Target, a phosphopantetheine binding protein from Actinomycetes (possibly a single domain of it): MTEAEFKEALAEFTTKTADELLMSDDLSELGVDSIAVYEFVMKIEDVVGRQDIEVTDTVSNLQDLYDRVLEAAEQHA

Starting nanobody: QVQLVESGGRLVQTGGSLRLSCAASGDVDSLDVTGWFRQAPGKEREFVAAIDLKKDEPYYADSVAGRFTISRDNAKNTVALQMNSLKPEDTAIYYCAALALPGEWGFSFYWGQGTQVTVSS

Co-folded model of the target and the binder:
Amino acid sequence: MTEAEFKEALAEFTTKTADELLMSDDLSELGVDSIAVYEFVMKIEDVVGRQDIEVTDTVSNLQDLYDRVLEAAEQHA
Amino acid sequence: QVQLVESGGRLVQTGGSLRLSCAASGDVDSLDVTGWFRQAPGKEREFVAAIDLKKDEPYYADSVAGRFTISRDNAKNTVALQMNSLKPEDTAIYYCAALALPGEWGFSFYWGQGTQVTVSS
């Protein structure tokens, strides 16, 4: 998954468009709540797989979330 | 670790009703959201309904709003989906899924094995 694809997938759960998202943006400031994360993970299931996913690292901004998605995708592939 | 087990899927007639259950076991106190997704043959997975367990707030896809009701039974660690006014397009495998957000924005996501719902015309 590219950075552009990640922003496109996440944007609908934020107050910004994909073009407005910065990888340094804080998730809390974008209005990303638990339901948003829940639907986002379902939306990208083809990338991360349907297996149980556990990510224990701190995730505070878009870059952190993207890094965790890439790690999950590598384990799936 | 959390395990999810779905039950209640079966064949029903158009206009009928069905109740699905998702039983959670393991570290269930860590869960923030539990809900349902569905996938029909040859189609992409579709969000159906979820409940924010911390706020006790349900959320529904537009396609099921007013027909389906999600609820929780904390005493049994179960989440139920009451499905009314069923249509053939509701035919799918229904998956329970759950999200845990452990305090520092890390996450865990768990899937059940699915239960088949078939709505005949």
């Amino acid at each position: 998954m590219t950075e552009a694809e990640f922003k496109e997938a996440l944007a609908e759960f934020t107050t910004k468009t994909a073009d407005e998202l910065l990888m340094s943006d804080d998730l809390s400031e974008l209005g990303v709540d638990s339901i948003a994360v829940y639907e986002f993970v379902m939306k990208i299931e083809d990338v991360v797989g349907r297996q149980d996913i556990e990510v224990t690292d701190t995730v505070s901004n878009l870059q952190d979330l993207y890094d965790r998605v890439l790690e999950a995708a590598e384990q799936h592939a | 670790q959390v395990q999810l087990v779905e039950s209640g899927g079966r064949l029903v007639q158009t206009g009928g009703s069905l109740r699905l259950s998702c039983a959670a076991s393991g570290d269930v106190d860590s869960l923030d959201v539990t809900g349902w997704f569905r996938q029909a043959p040859g189609k992409e997975r579709e969000f159906v309904a979820a409940i924010d367990l911390k706020k006790d707030e349900p959320y529904y896809a537009d396609s099921v709003a007013g027909r389906f009701t999600i609820s929780r039974d904390n005493a049994k660690n179960t989440v139920a989906l009451q499905m009314n006014s069923l249509k053939p397009e509701d035919t799918a495998i229904y998956y329970c899924a759950a999200l845990a957000l452990p305090g520092e924005w890390g996450f865990s996501f768990y899937w059940g094995q699915g239960t088949q719902v078939t709505v005949s015309s």

The site centred on the target helix bearing Ser34, Ile35, Val37, Tyr38, Val41 and Met42. Nanobody CDR and framework residues surrounded its Tyr38, while CDR3 also ran along the target loop from Asp52 to Val55. Numbering is sequential along each chain, not by an antibody scheme.

All structures and outcomes here are model predictions, untested by experiment. Each variant was made from the best design so far, the template, and compared with it.

## Variant 1: G106V

Gly106 in CDR3 only grazed the target's Val55, Asp57 and Val59. Valine was predicted to strengthen binding, and the variant became the template. Val106 rested against target Thr56, and the nanobody's Trp105 gained contact with target Leu10. Replacing flexible glycine may have steadied the loop.

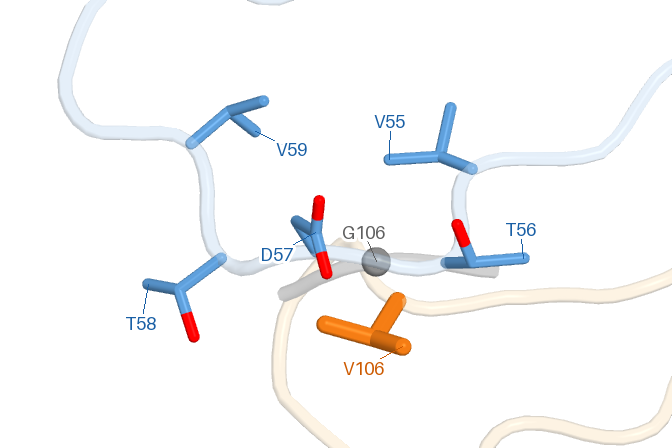
G106V beside target Val55 to Val59, with the old side chain gray, the new one orange and target residues blue. Only one of the repeated predictions is pictured each time, with dashes for its possible hydrogen bonds; a bond that most other predictions lack is treated as absent in the text.

## Variant 2: L101E

Leu101 in CDR3 lay against target Ser34. With glutamate, predicted affinity fell sharply. Glu101 found no lasting partner, and the nanobody lost its Asp52 hydrogen bond to Ser34 and its Trp105 contact with Leu10. A charge that favors water probably unsettled this packing.

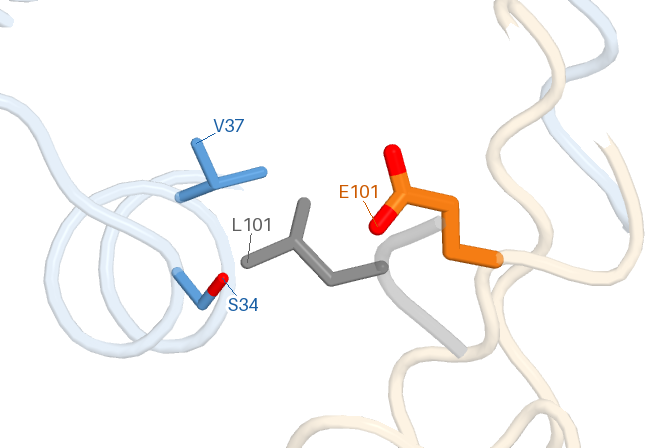
L101E with target Ser34 and Val37.

## Variant 3: S108L

Ser108 in CDR3 hydrogen-bonded to target Glu54. The leucine variant was a far poorer predicted binder, with no reliable docking arrangement. Leucine cannot donate a side-chain hydrogen bond, which may have left the carboxylate without a partner.

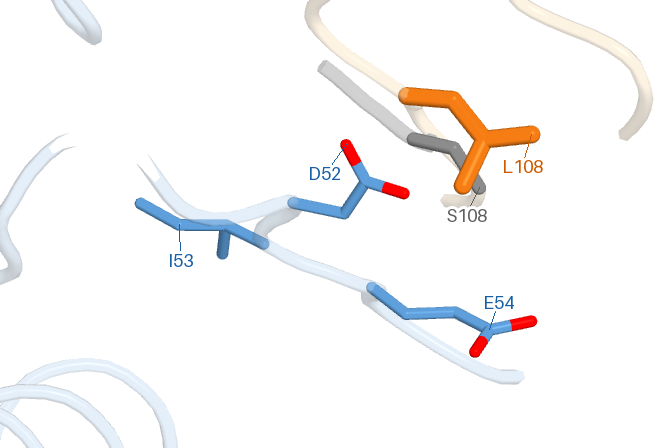
S108L with target Asp52, Ile53 and Glu54.

## Variant 4: Y59E

Tyr59 in CDR2 packed against target Ile35. Glutamate left predicted binding about the same, and the template was kept. Glu59 still touched Ile35, though it sat near the like charges of target Asp33 and Glu39. The aromatic ring appeared dispensable.

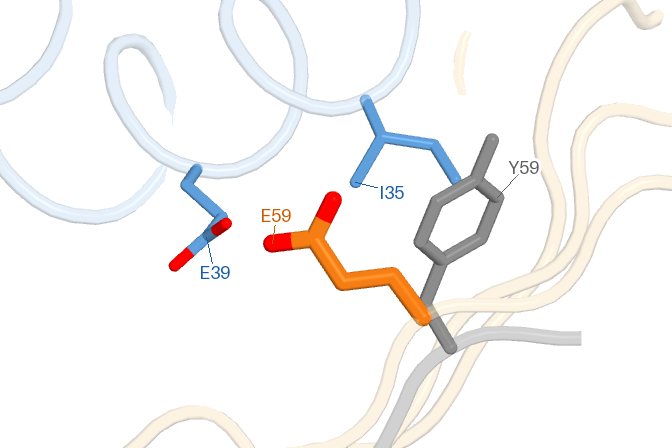
Y59E with target Ile35 and Glu39.

## Variant 5: D52N

The nanobody's Asp52, in CDR2, hydrogen-bonded to target Ser34. Asparagine was expected to reduce affinity and was not kept. The bond survived, and the small shifts elsewhere did not clearly explain the loss. A charged carboxylate may be the better acceptor for this hydroxyl.

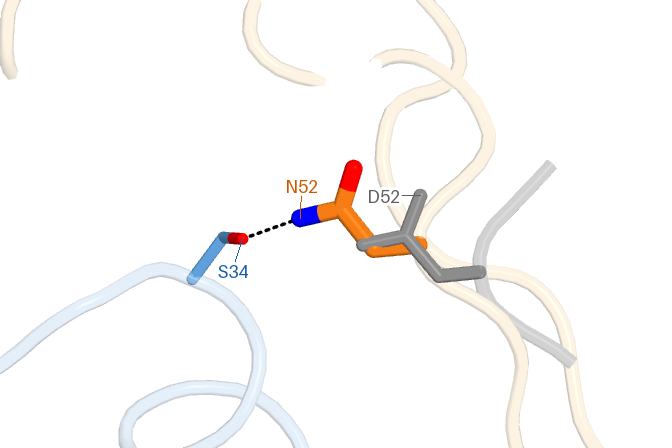
D52N with target Ser34.

## Variant 6: S108P

Proline replaced Ser108, the CDR3 hydrogen-bond partner of target Glu54. Predicted binding was much weaker, and the complex could not be modelled with confidence. Like leucine, proline offers Glu54 no donor, and its ring may also have distorted the backbone.

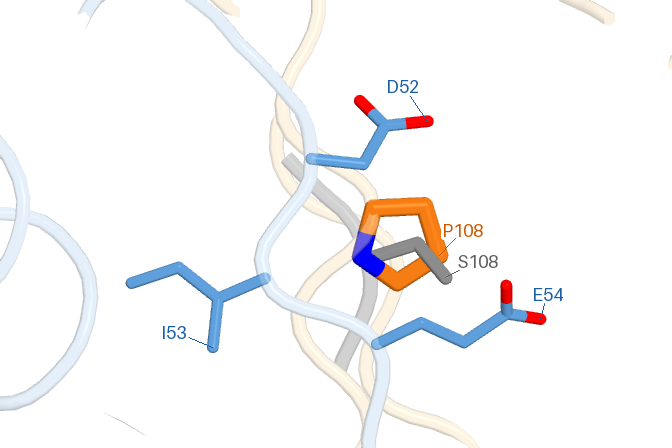
S108P with target Asp52, Ile53 and Glu54.

## Variant 7: L99F, L101Y and W105Y

In CDR3, Leu99 touched target Val37 and Tyr38, and Leu101 touched Ser34. Trp105 occupied a hydrophobic pocket formed by the target's Leu10, Leu27, Val32, Val37, Phe40 and Leu65. Together the mutations were predicted to weaken binding greatly, and no dependable pose emerged. Crowding at the leucine sites or poorer filling of the pocket could have contributed, but the effects were inseparable.

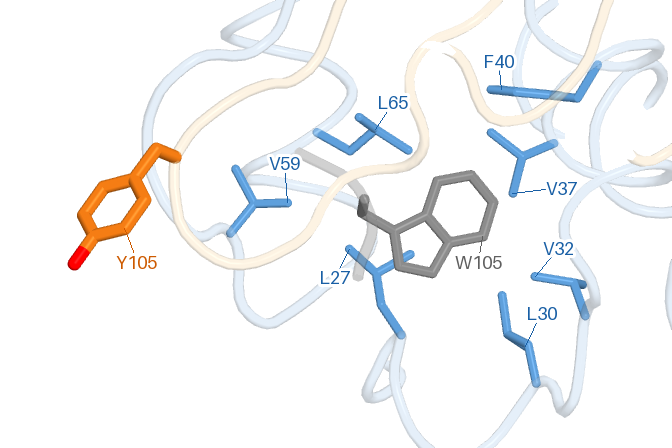
W105Y, with the variant overlaid on the template's pose, among target Leu27, Val32, Val37, Phe40 and Leu65.

## Variant 8: V33S, L99F and F109E

Val33 in CDR1 contacted the target's Ser34, Ile35 and Tyr38. In CDR3, Leu99 met target Val37 and Tyr38, while Phe109 met Tyr38, Val41 and Glu45. Predicted affinity fell steeply, and the nanobody's placement became uncertain. Adding polarity and charge against a largely nonpolar face was a plausible cause, though no single mutation could be blamed.

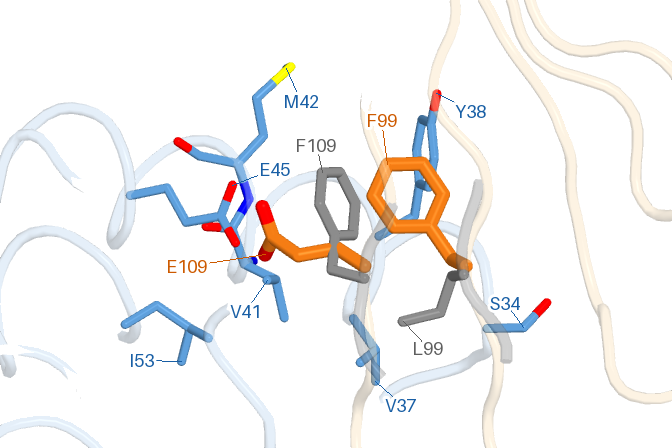
F109E and L99F, with the variant overlaid on the template's pose, near target Val37, Tyr38, Val41 and Glu45.

## Variant 9: L99N

Leu99 covered target Val37 and Tyr38 from CDR3. Asparagine made a much poorer predicted binder that lacked a convincing pose. The two side chains are similar in size, so burying a polar amide against nonpolar surface was the likely problem.

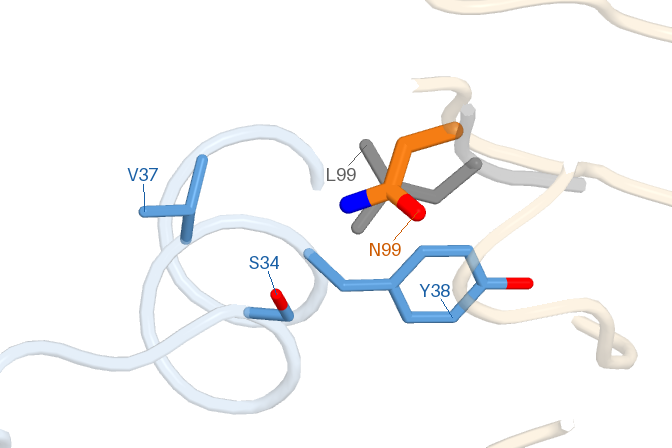
L99N with target Ser34, Val37 and Tyr38.

## Variant 10: V33T

The nanobody's Val33 sat against target Ser34, Ile35 and Tyr38. Threonine was expected to reduce affinity severely, and no trustworthy complex was obtained. It keeps valine's shape but trades a methyl for a hydroxyl, suggesting that this spot needed a nonpolar group.

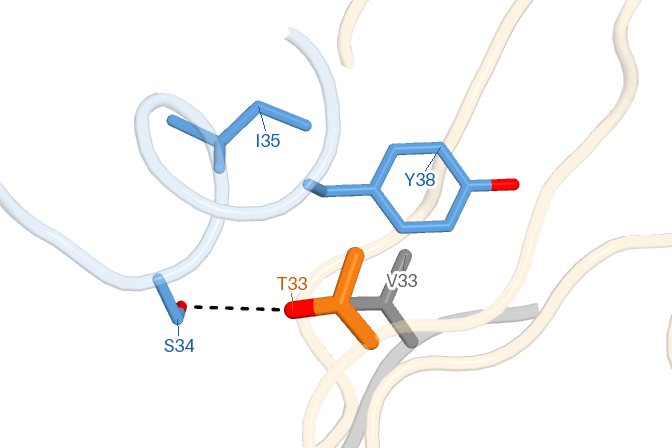
V33T with target Ser34, Ile35 and Tyr38.

## Variant 11: W105V

Trp105 in CDR3 filled the target pocket that includes Leu10, Leu27 and Phe40. With valine, predicted binding was far weaker. Val105 lay outside the pocket and merely brushed target Asp57 and Thr58. Hydrophobicity alone seemed insufficient without the reach and breadth of the indole ring.

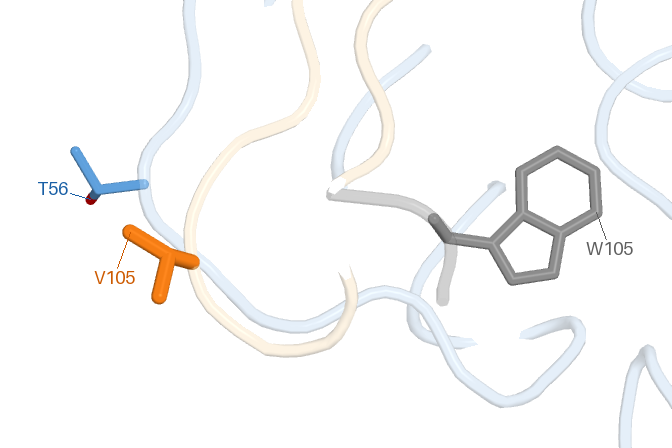
W105V near target Thr56, with the template nanobody overlaid on the variant's pose.

## Variant 12: G35T

Gly35 in CDR1 hydrogen-bonded through its backbone to target Tyr38. Predicted affinity fell markedly with threonine. Thr35 both bonded to and packed against Tyr38, but the nanobody's Phe47 lost that tyrosine and its Val33 lost target Ser34. The added side chain probably took up room that Tyr38 needed.

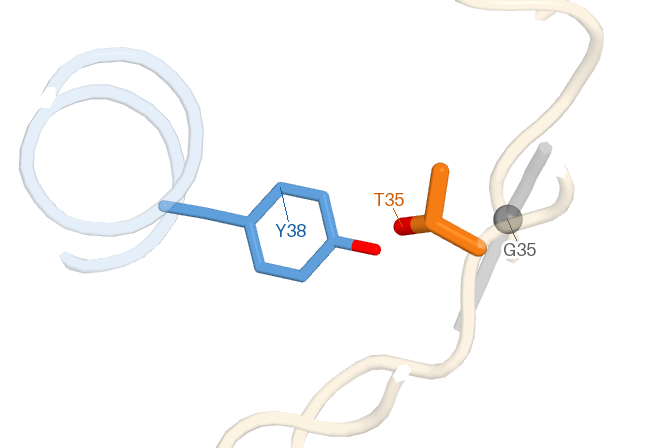
G35T with target Tyr38.

## Variant 13: F109L

Phe109 in CDR3 leaned on the target's Tyr38, Val41 and Glu45. Leucine gave a better predicted binder, which became the template. Leu109 kept Tyr38 and Val41 and met Met42 in place of Glu45. The smaller aliphatic side chain may have fitted this nonpolar patch more closely.

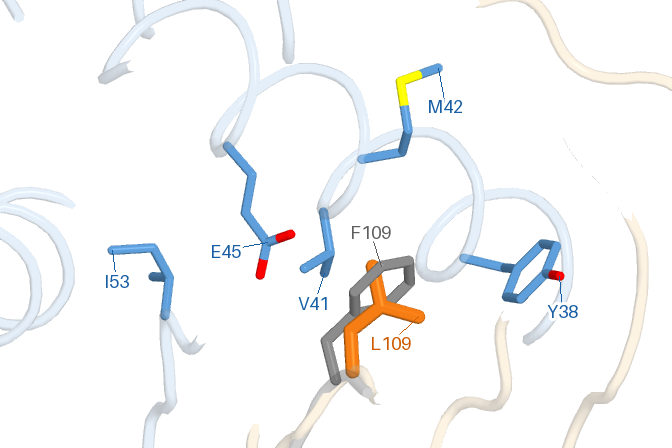
F109L with target Tyr38, Val41, Met42 and Glu45.

## Variant 14: G35S, E104K and F107L

Gly35 in CDR1 bonded to target Tyr38, and Glu104 in CDR3 skimmed target Leu27 and Ser28. Nearby Phe107 packed against target Val41 and Val55 and shared a backbone hydrogen bond with the latter. The combination was predicted to weaken binding drastically and yielded no reliable pose. Crowding Tyr38, as suspected for G35T, was possible, but so was harm from the charge reversal or the lost ring.

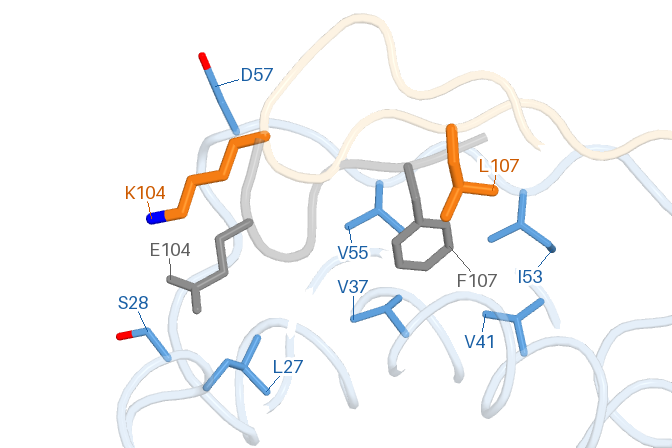
F107L and E104K with target Leu27, Ser28, Val41 and Val55.

## Variant 15: D32N

Asp32 in CDR1 had no persistent contact with the target. Predicted affinity was essentially unchanged by asparagine, so the template stayed. Asn32 also made no lasting contact, consistent with a position outside the interface.

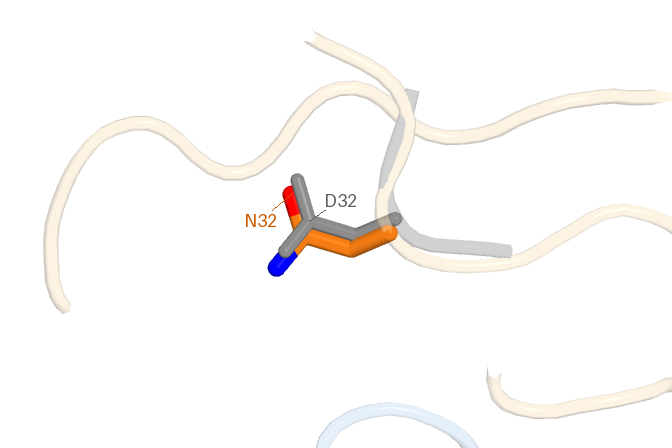
D32N, with no target residue near enough to be drawn.

## Variant 16: S108R

Ser108 in CDR3 touched and hydrogen-bonded to target Glu54. Arginine was expected to enhance affinity and was carried forward. Arg108 formed a salt bridge with Glu54, the nanobody's Phe107 reached target Leu65, and its Trp36 backbone bonded to target Tyr38. Unlike leucine or proline, arginine can donate hydrogen bonds to the carboxylate, and its complementary charge probably helped further.

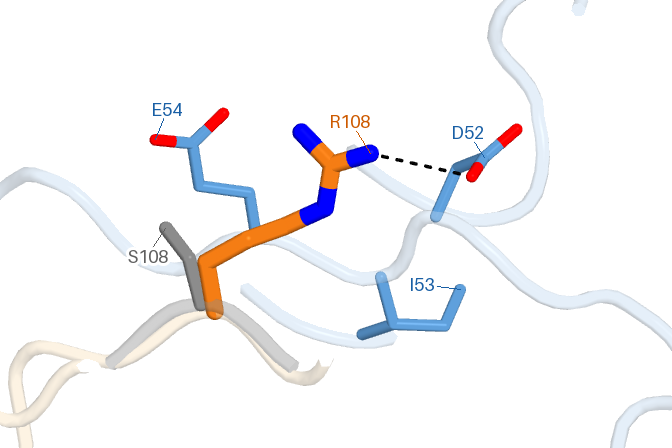
S108R with target Asp52, Ile53 and Glu54.

## Variant 17: V106S

Val106 in CDR3 rested on target Thr56. Predicted binding with serine was comparable, and valine was retained. Ser106 hydrogen-bonded to the backbone of target Asp57, perhaps offsetting the lost packing. The position seemed to accept either kind of small side chain.

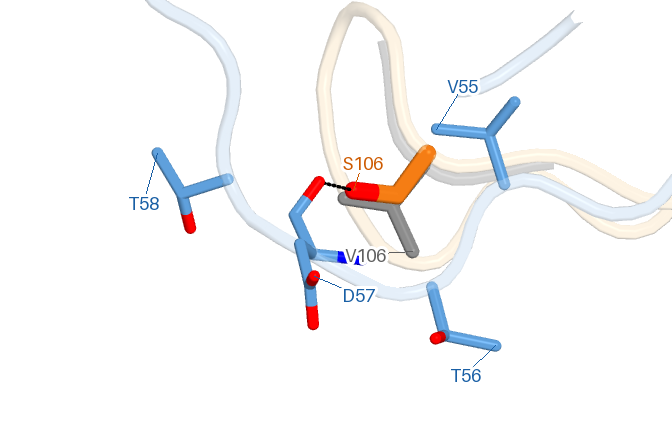
V106S with target Val55 to Thr58.

## Variant 18: T34V, G103E and E104M

Thr34 in CDR1 scarcely reached target Tyr38. In CDR3, Gly103 had no stable contact and Glu104 grazed target Leu27 and Ser28. Predicted affinity rose, and all three mutations were kept. Val34 remained marginal, Glu103 hydrogen-bonded to target Thr58, and Met104 packed against the target's Val32, Asp33 and Val37. The new CDR3 contacts could explain the gain, but no mutation was tested alone.

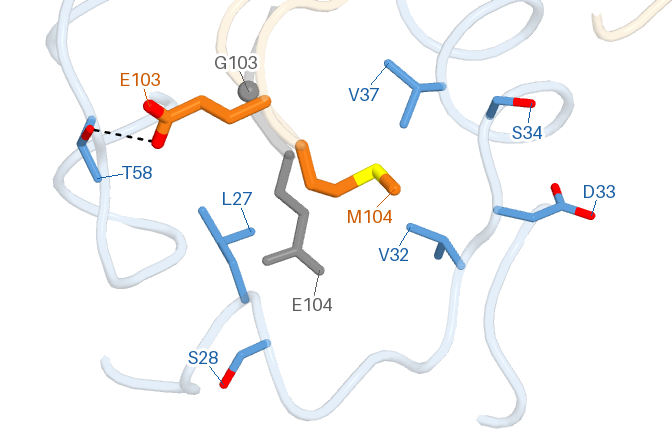
E104M and G103E with target Val32, Asp33, Val37 and Thr58.

## The final design

Variant 18 was the best overall, carrying T34V, G103E, E104M, G106V, S108R and F109L. It was a far better predicted binder than the starting nanobody, with a confidently modelled interface.

Final sequence: QVQLVESGGRLVQTGGSLRLSCAASGDVDSLDVVGWFRQAPGKEREFVAAIDLKKDEPYYADSVAGRFTISRDNAKNTVALQMNSLKPEDTAIYYCAALALPEMWVFRLYWGQGTQVTVSS

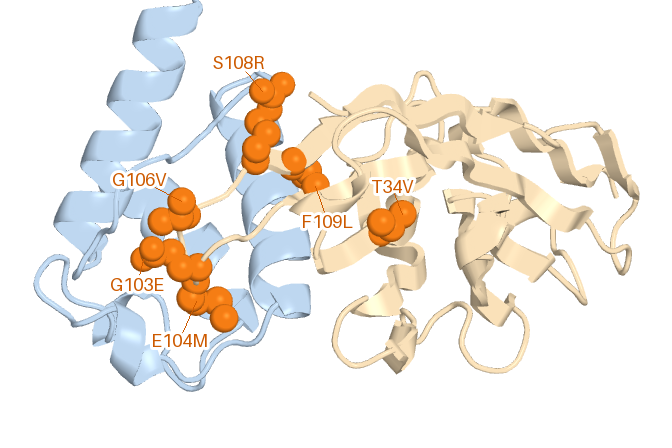
The final complex, with the target pale blue, the nanobody pale orange and side chains differing from the start as orange spheres.

## What the target wants

The predictions favor a snug, mostly nonpolar enclosure for target Tyr38 and its helix. On the nanobody, that meant Val33, Leu99, Leu101 and Leu109, the framework rings of Phe37 and Phe47, and glycine at 35 to leave room. They also favor a large aromatic anchor, Trp105, in the target's hydrophobic pocket, with Phe107 lying along target Val55.

Polar groups were favored where they had partners: nanobody Asp52 with target Ser34, and Arg108 with target Glu54. Nanobody Glu103 and Met104 extended the interface, although their separate value was unknown. Nanobody positions 32, 59 and 106 tolerated the alternatives tried.

The predictions argue against polar or charged side chains at nanobody positions 33, 99 and 101, added bulk at 35, a small residue at 105, removing the charge at 52, and side chains at 108 that cannot hydrogen-bond to the target's Glu54.